The starting design was a 77-residue minibinder of two helices, set against a largely helical coiled coil domain-containing protein from Thalassolituus. All structures and binding effects described here were computed, not measured.

Target: MVSKQAYQEQLEARLLVMQTEIDQLKVKLRQAERALEEYKVDFDSDGALEEMNEYFEEIRITLYDLKAANDEVWQPLKTGIGEAWNALNDNLTDIHHRIK

Starting design: MSKEEKKKAKREILEELEEIFEKEKEEFEEVLEEIEEIEEEEEEDEEEEIDLLIELFITLNILAIISLLISRIASAS

Predicted structure:
């Protein structure tokens, strides 16, 4: 059986993996800023970095709060994931049209 | 000439981010498929479904962050 502490350690491991992925994205963002600077393209990497950090902190807080919640909270989360997924797909289609 | 070079520089960065996005999207879809299989069988562990929902939430937010970066870079001038 998984103890409460072991379950909590699994959540922390997942969040550590997410933090690692975010750190890798931050490195790529700084590389993009340097590359675009050579061509005089103005890109606010500091603003993007700050927004990424805010997203991650909200995710951490949300997941810790949800872990303590009852089953009634998990159904709205499931619905919200579906809606966010659909919105993300719509935004990505829009971005591809703008790049052309 | 510089307009074409700006476009190429942005495209190279965006292509790399889109590859990362697609890789993460595959992971999201695999987790979603596992949840659908659990729901179809009707007898699976609620704890396992909750674990998969947490994974789905994390993956979704990583996708949203990558989409944000793509949008910011595409709009850069």

The binder's first helix ran past the target's Lys28, Leu36 and Tyr39 and also reached Trp85 and His96. Its second helix lay between the target's helices, extending from Trp74 and Arg14 past Ile59 and Met52 to a loop at Phe43. Each candidate carried substitutions in the binder and was compared with the best design so far.

## Candidate 1

In the variant with glutamate 39 to aspartate and glutamate 55 to tyrosine, predicted recognition of the target was poorer than in the starting design. Asp39 kept the salt bridge to the target's Lys78. Tyr55 rested against the target's Arg14 but could not replace glutamate's salt bridge there, the likelier cost.

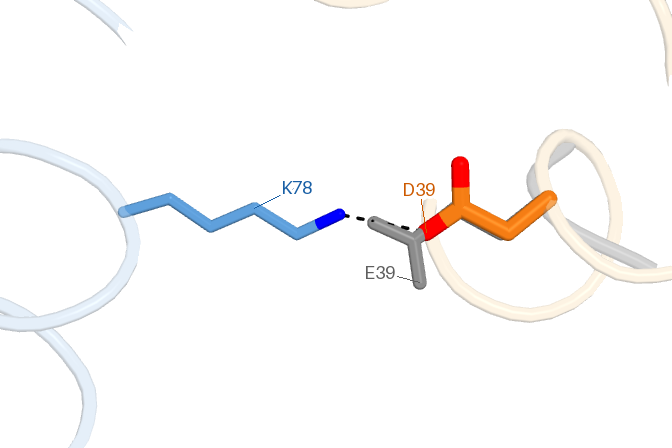
Glutamate 39 to aspartate beside Lys78, with the old side chain gray, the new one orange and target residues blue. Here and below, any dashes link polar atoms that lie close in one sampled model; the text goes by what most predictions agree on, which may be fewer bonds.

## Candidate 2

The mutant combining glutamate 18 to glutamine with phenylalanine 57 to lysine showed greatly diminished predicted binding, and could not be placed reliably on the target. Glu18 had hydrogen-bonded to the target's His96, while Phe57 had sat among its Ile59, Thr62, Leu63, Leu77 and Ile81. Putting a charge into that hydrophobic pocket was probably the greater harm.

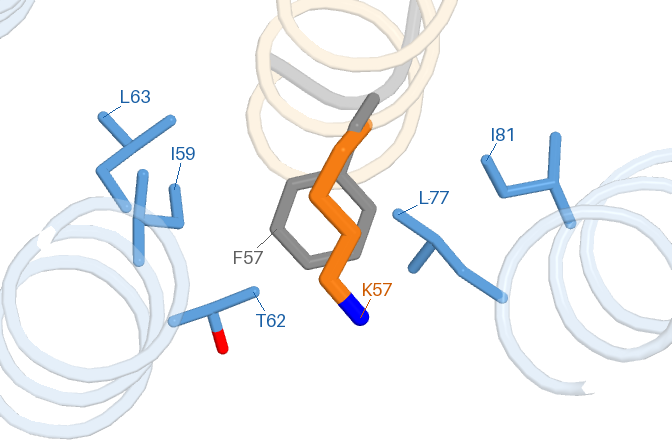
Phenylalanine 57 to lysine, with the target's Ile59, Thr62, Leu63, Leu77 and Ile81.

## Candidate 3

With isoleucine 62 to glutamate and arginine 72 to glutamine, the modelled binder held the target about as firmly, but in a shifted position. Residue 62 left the target's Met18 and Glu21 for Met52 and Phe56. Gln72 lacked arginine's salt bridge to the target's Glu51 and only grazed Phe43. New contacts elsewhere may have compensated, so this said little about either substitution in the original arrangement.

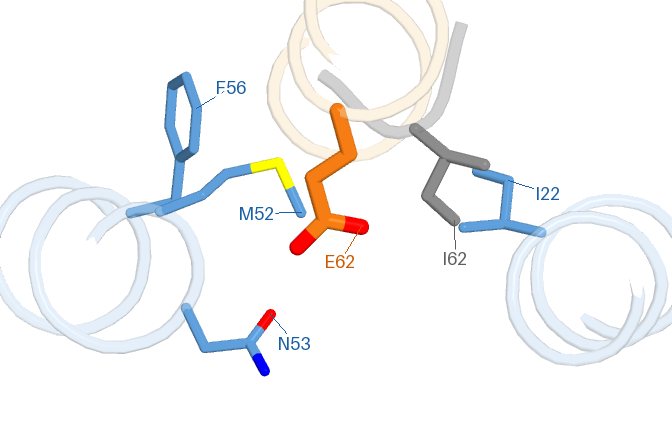
Isoleucine 62 to glutamate, with the old binder overlaid on the new pose, near the target's Ile22, Met52, Asn53 and Phe56.

## Candidate 4

With phenylalanine 21 to alanine and arginine 72 to tryptophan, the binder appeared in the prediction to bind less tightly. Ala21 no longer reached the target's Leu88 and Leu92. Trp72 spread over the target's Phe43, Gly47, Ala48 and Glu51 but gave up the salt bridge. Either loss could have outweighed the added packing.

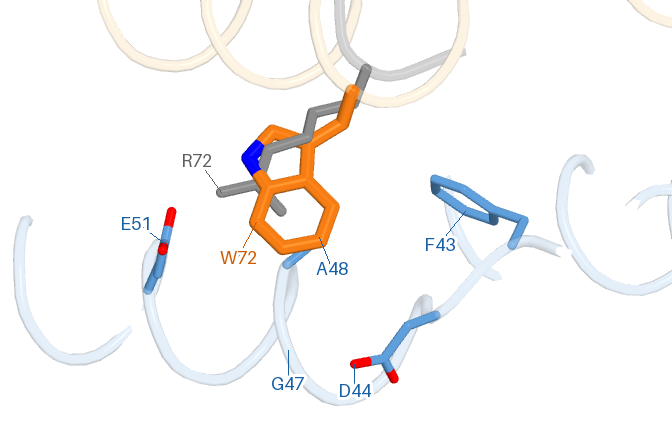
Arginine 72 to tryptophan, with the target's Phe43, Gly47, Ala48 and Glu51.

## Candidate 5

Once glutamate 18 to phenylalanine and leucine 68 to methionine were introduced, binding was expected to increase. Residue 18 traded a hydrogen bond to the target's His96 for packing against Leu92, Ile95, His96 and Ile99, a mostly hydrophobic patch suited to an aromatic ring. Met68 lay against the target's Glu51, as leucine had. The contacts pointed to Phe18, though neither substitution was tested alone. Both were carried forward in the new best design so far.

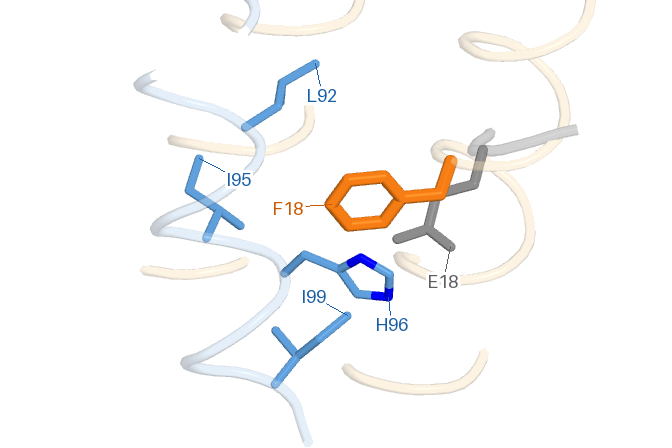
Glutamate 18 to phenylalanine, with the target's Leu92, Ile95, His96 and Ile99.

## Candidate 6

With isoleucine 62 to arginine and alanine 76 to tyrosine, the predicted hold on the target loosened sharply, and no dependable bound arrangement emerged. Ile62 had touched the target's Met18 and Glu21, and Ala76 its Phe43. Both replacements were bulkier, and either might have crowded its site.

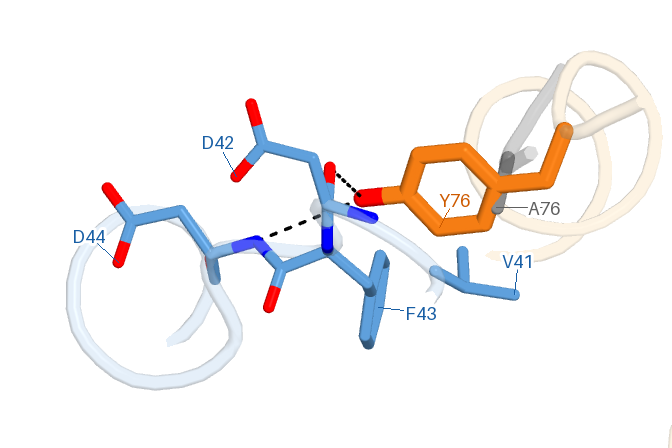
Alanine 76 to tyrosine, beside the target's loop from Val41 to Asp44.

## Candidate 7

In the variant with asparagine 61 to glutamate and serine 77 to asparagine, predicted recognition roughly equalled that of the best design so far. Glu61 still touched the target's Ile59. Asn77 formed a backbone hydrogen bond with the target's Asp42, in a loop serine had only brushed, while the binder's Asp51 lost its salt bridge to Arg14. Neither substitution was kept.

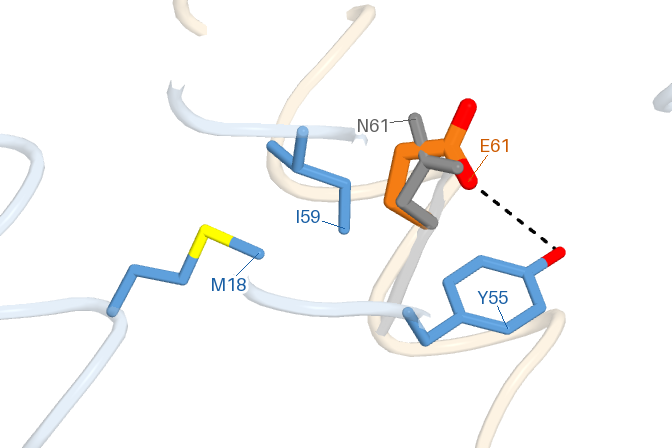
Asparagine 61 to glutamate, with the target's Met18, Tyr55 and Ile59.

## Candidate 8

For the mutant with isoleucine 13 to methionine and serine 77 to tryptophan, predicted binding was greatly diminished. Met13 kept isoleucine's contacts with the target's Ala32 and Leu36 and added Ala35, while Trp77 reached its Leu36 and Val41. The binder's Asp51 lost its salt bridge, but that had also happened in candidate 7 without penalty. The contacts did not explain the drop.

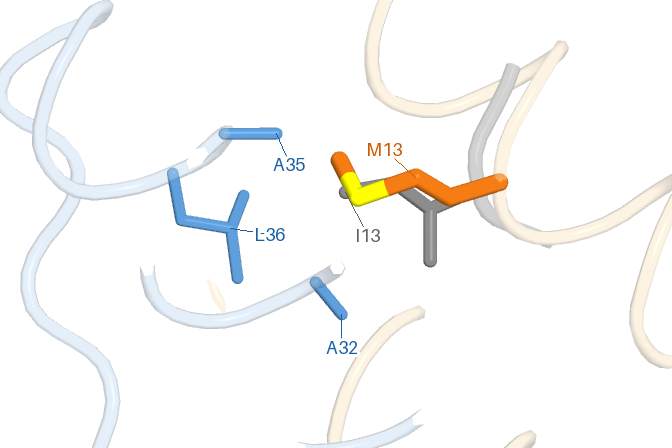
Isoleucine 13 to methionine, with the target's Ala32, Ala35 and Leu36.

## Candidate 9

With methionine 1 to proline and serine 67 to isoleucine, the modelled binder held the target more firmly. Pro1 kept the contact with the target's Tyr39 and added Lys40. Where the small, polar serine had touched the target's Leu92, Ile67 packed against Leu88, Leu92 and Ile95, plausibly covering that hydrophobic surface better. The binder's Met68 also reached the target's Met52. The two substitutions shared the credit and joined Phe18 and Met68 in the best design so far.

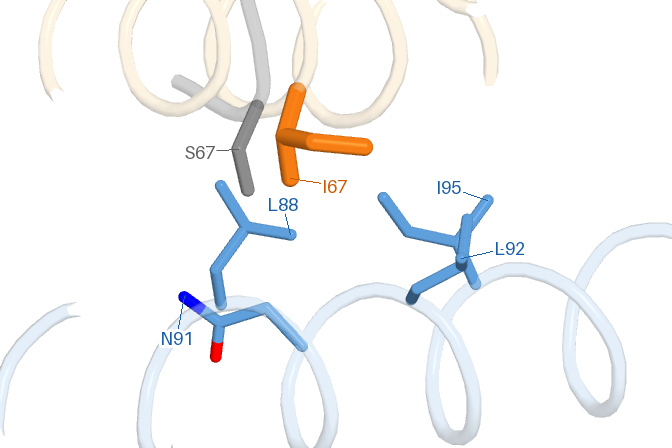
Serine 67 to isoleucine, with the target's Leu88, Asn91, Leu92 and Ile95.

## Candidate 10

With glutamate 47 to tyrosine and alanine 76 to lysine, the binder appeared in the prediction to bind far less tightly. Residue 47 moved from the target's Val2 to Tyr7, and Lys76 lost alanine's contact with Phe43. The binder's Phe57 also parted from the target's Ile81, so the disturbance seemed to reach the hydrophobic core.

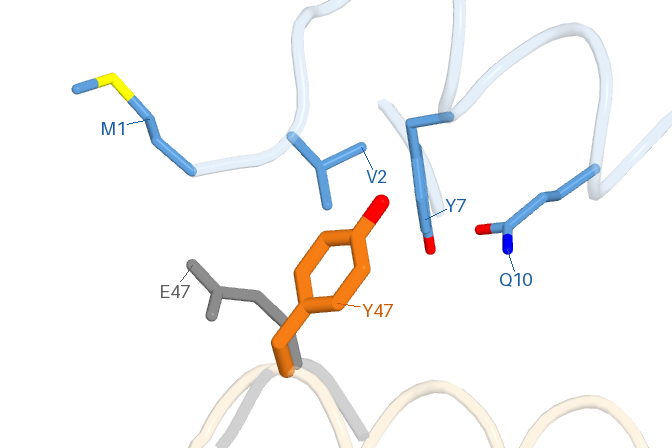
Glutamate 47 to tyrosine, with the target's Met1, Val2, Tyr7 and Gln10.

## Candidate 11

Once arginine 72 to glutamine and alanine 76 to glutamate were introduced, binding was expected to decrease steeply. Gln72 replaced the salt bridge to the target's Glu51 with a hydrogen bond and lost contact with Ala48. Glu76 still touched the target's Phe43. Removing a positive charge and adding a negative one near the target's Asp42, Asp44 and Glu51 may have been unfavorable.

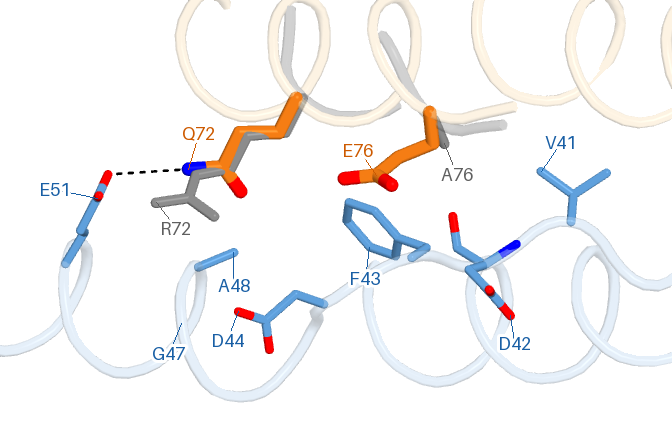
Arginine 72 to glutamine and alanine 76 to glutamate, with the target's Asp42, Phe43, Asp44, Ala48 and Glu51.

## Candidate 12

With glutamate 47 to glutamine and aspartate 51 to lysine, the predicted hold was essentially unchanged. Residue 47 shifted from the target's Val2 to Met1. Lys51 still touched the target's Gln10 but put a like charge beside Arg14, where aspartate had formed a salt bridge. That bridge therefore seemed dispensable, although neither substitution was adopted.

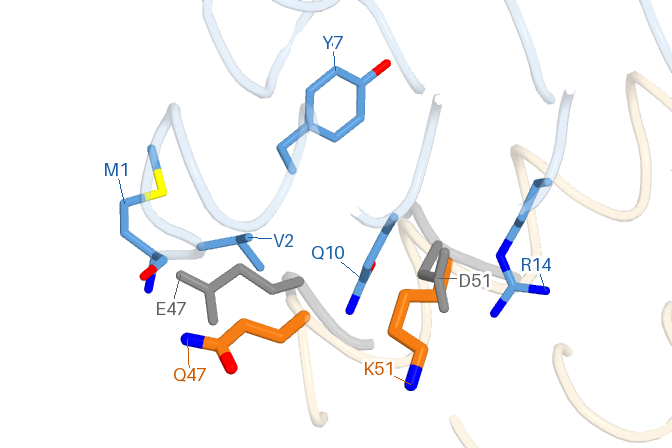
Glutamate 47 to glutamine and aspartate 51 to lysine, with the target's Met1, Val2, Gln10 and Arg14.

## Candidate 13

In the variant with aspartate 51 to glutamine and isoleucine 58 to leucine, predicted recognition about matched that of the best design so far, which stayed in place. Gln51 gave up the bridge to the target's Arg14 and hydrogen-bonded to Gln10. Leu58, as large and hydrophobic as isoleucine, kept the contacts with the target's Arg14, Met18 and Leu63.

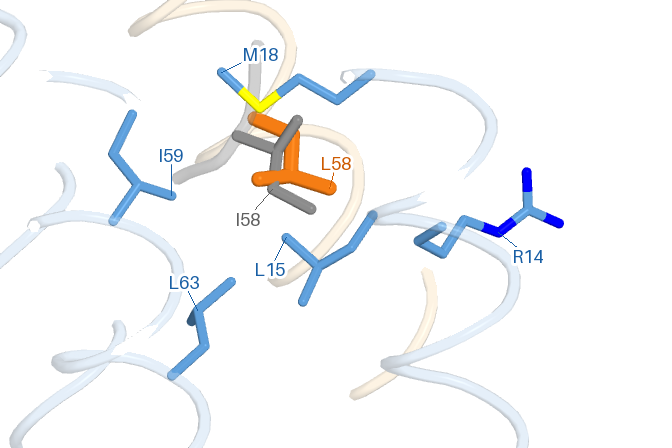
Isoleucine 58 to leucine, with the target's Arg14, Met18 and Leu63.

## Candidate 14

The mutant carrying isoleucine 20 to asparagine and leucine 56 to phenylalanine had diminished predicted binding. Residue 20 still met the target's Lys28, and residue 56 its Ile81, so the contacts offered little explanation. Asparagine may have covered the lysine's hydrocarbon stem less well, or the ring may have fitted poorly.

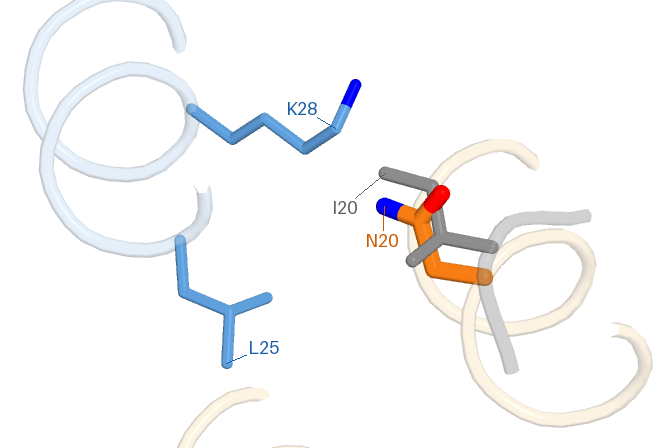
Isoleucine 20 to asparagine, with the target's Leu25 and Lys28.

## Candidate 15

With glutamate 49 to isoleucine and isoleucine 50 to alanine, the modelled binder held the target about as firmly. Ile49 lost the salt bridge to the target's Lys78, and Ala50 kept contact with Trp74 but not Tyr7. This end of the second helix seemed tolerant, but the pair was not retained.

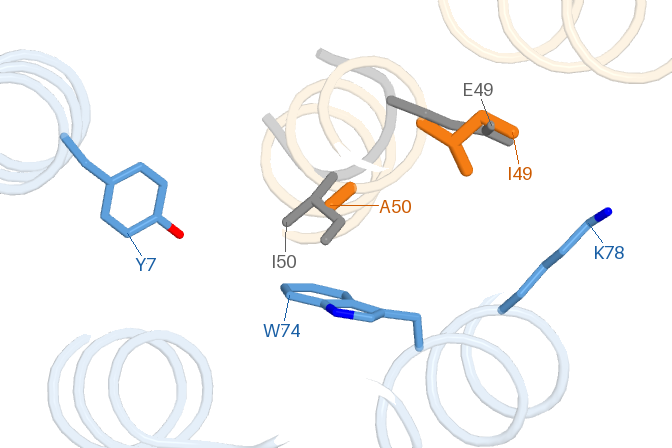
Isoleucine 50 to alanine and glutamate 49 to isoleucine, with the target's Tyr7, Trp74 and Lys78.

## Candidate 16

With lysine 6 to glutamine and isoleucine 54 to tryptophan, the binder appeared in the prediction to bind much less tightly. Gln6 kept contact with the target's Val41 and added a hydrogen bond to the Tyr39 backbone. Residue 54 left the target's Arg14 for Tyr7, Leu11, Leu63, Leu66 and Lys67. The large ring may have wedged awkwardly between helices, since touching more residues does not guarantee a better fit.

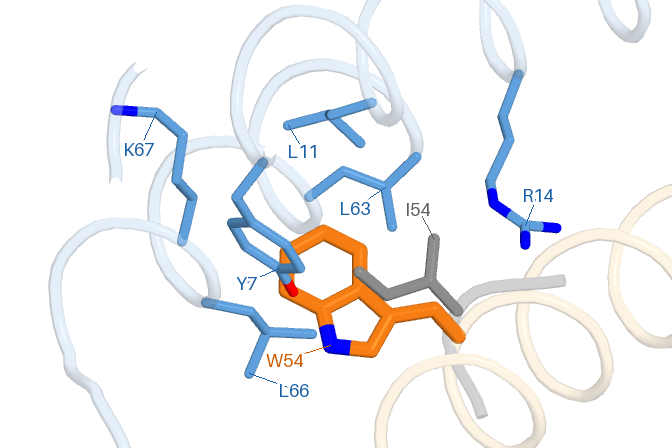
Isoleucine 54 to tryptophan, with the target's Tyr7, Leu11, Arg14, Leu63, Leu66 and Lys67.

## Candidate 17

Once glutamate 47 to glutamine and isoleucine 70 to leucine were introduced, binding was expected to stay about level with the best design so far. Gln47 left the target's Val2 and merely skimmed Tyr7, while Leu70 preserved the hydrophobic contact with Ile95. Neither conservative substitution was carried forward.

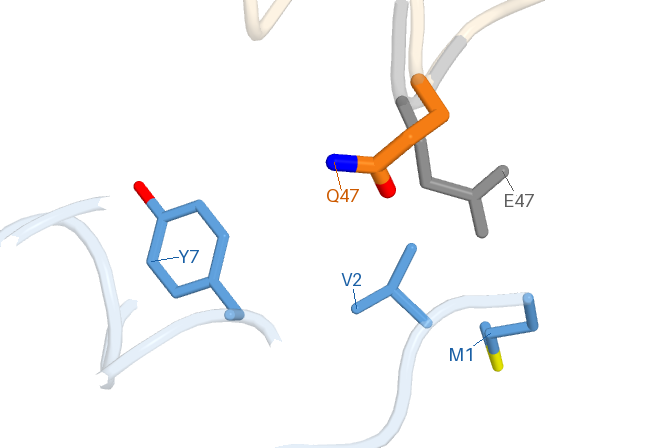
Glutamate 47 to glutamine, with the target's Met1, Val2 and Tyr7.

## Candidate 18

With asparagine 61 to aspartate and alanine 64 to serine, the predicted hold was practically unchanged. Asp61 kept contact with the target's Ile59 and added Tyr55. Ser64 stayed against that tyrosine and hydrogen-bonded to it. The bond perhaps only repaid the cost of removing water from polar groups, and the pair was set aside.

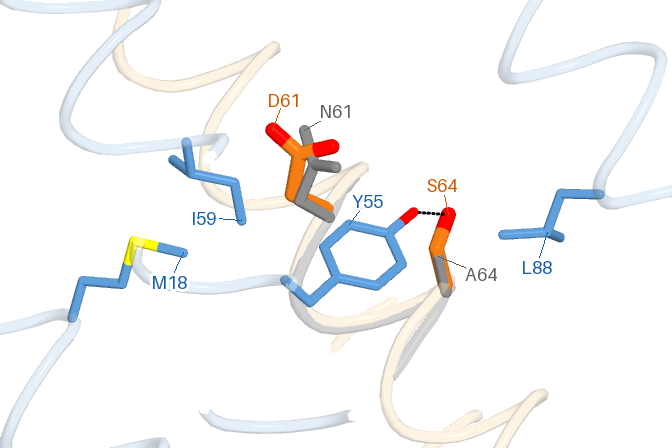
Asparagine 61 to aspartate and alanine 64 to serine, with the target's Tyr55 and Ile59.

## Candidate 19

In the variant with isoleucine 58 to valine and alanine 76 to asparagine, predicted recognition was far poorer than in the best design so far. The shorter Val58 kept contact with the target's Met18 but lost Arg14 and Leu63, and Asn76 lost steady contact with Phe43. Both plausibly contributed.

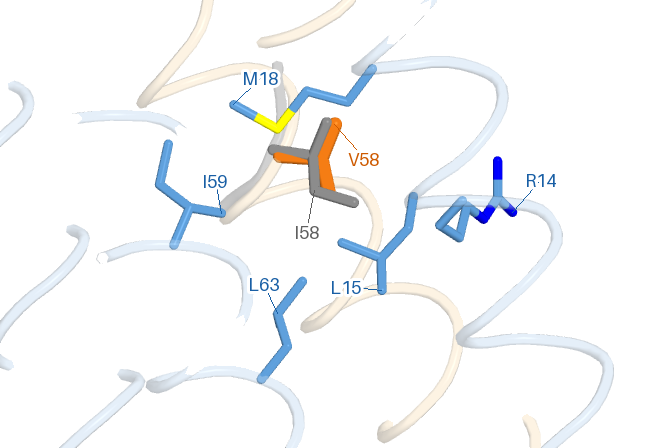
Isoleucine 58 to valine, with the target's Arg14, Met18 and Leu63.

## The resulting design

Candidate 9 was the best overall, with predicted binding far better than that of the starting design. It carried methionine 1 to proline, glutamate 18 to phenylalanine, serine 67 to isoleucine and leucine 68 to methionine.

Final design: PSKEEKKKAKREILEELFEIFEKEKEEFEEVLEEIEEIEEEEEEDEEEEIDLLIELFITLNILAIIIMLISRIASAS

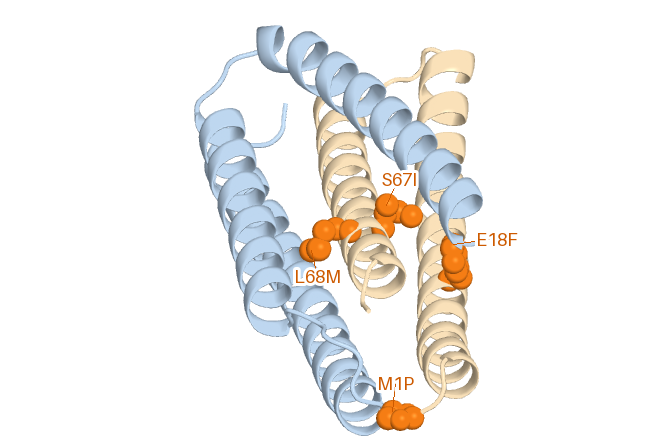
The final complex, with the target pale blue, the binder pale orange and side chains that differ from the start as orange spheres.

## What the predictions favored

The predictions favored hydrophobic cover on the target's stretch from Leu88 to Ile99, supplied by the binder's Phe18, Phe21, Ile67 and an isoleucine or leucine at 70. Both improvements replaced a polar residue facing this surface, alongside Met68 or Pro1. They also favored keeping the binder's Phe57 in the pocket around the target's Ile59, Leu63 and Ile81, with isoleucine or leucine at binder position 58 and the aliphatic residues at 20, 54 and 56 left in place.

Among the binder's charges, Glu55 opposite the target's Arg14 and Arg72 opposite its Glu51 seemed worth keeping, whereas binder positions 47, 49, 50, 51 and 61 tolerated change. The binder's Ala76, against the target's Phe43, appeared best left small, since every candidate with a larger residue there fared far worse.

The predictions argued against a charge at binder position 57, arginine at 62, tryptophan at 54 or 77, and shortening the side chains at 21 or 58. Because substitutions always came in pairs, each of these assignments remained an inference.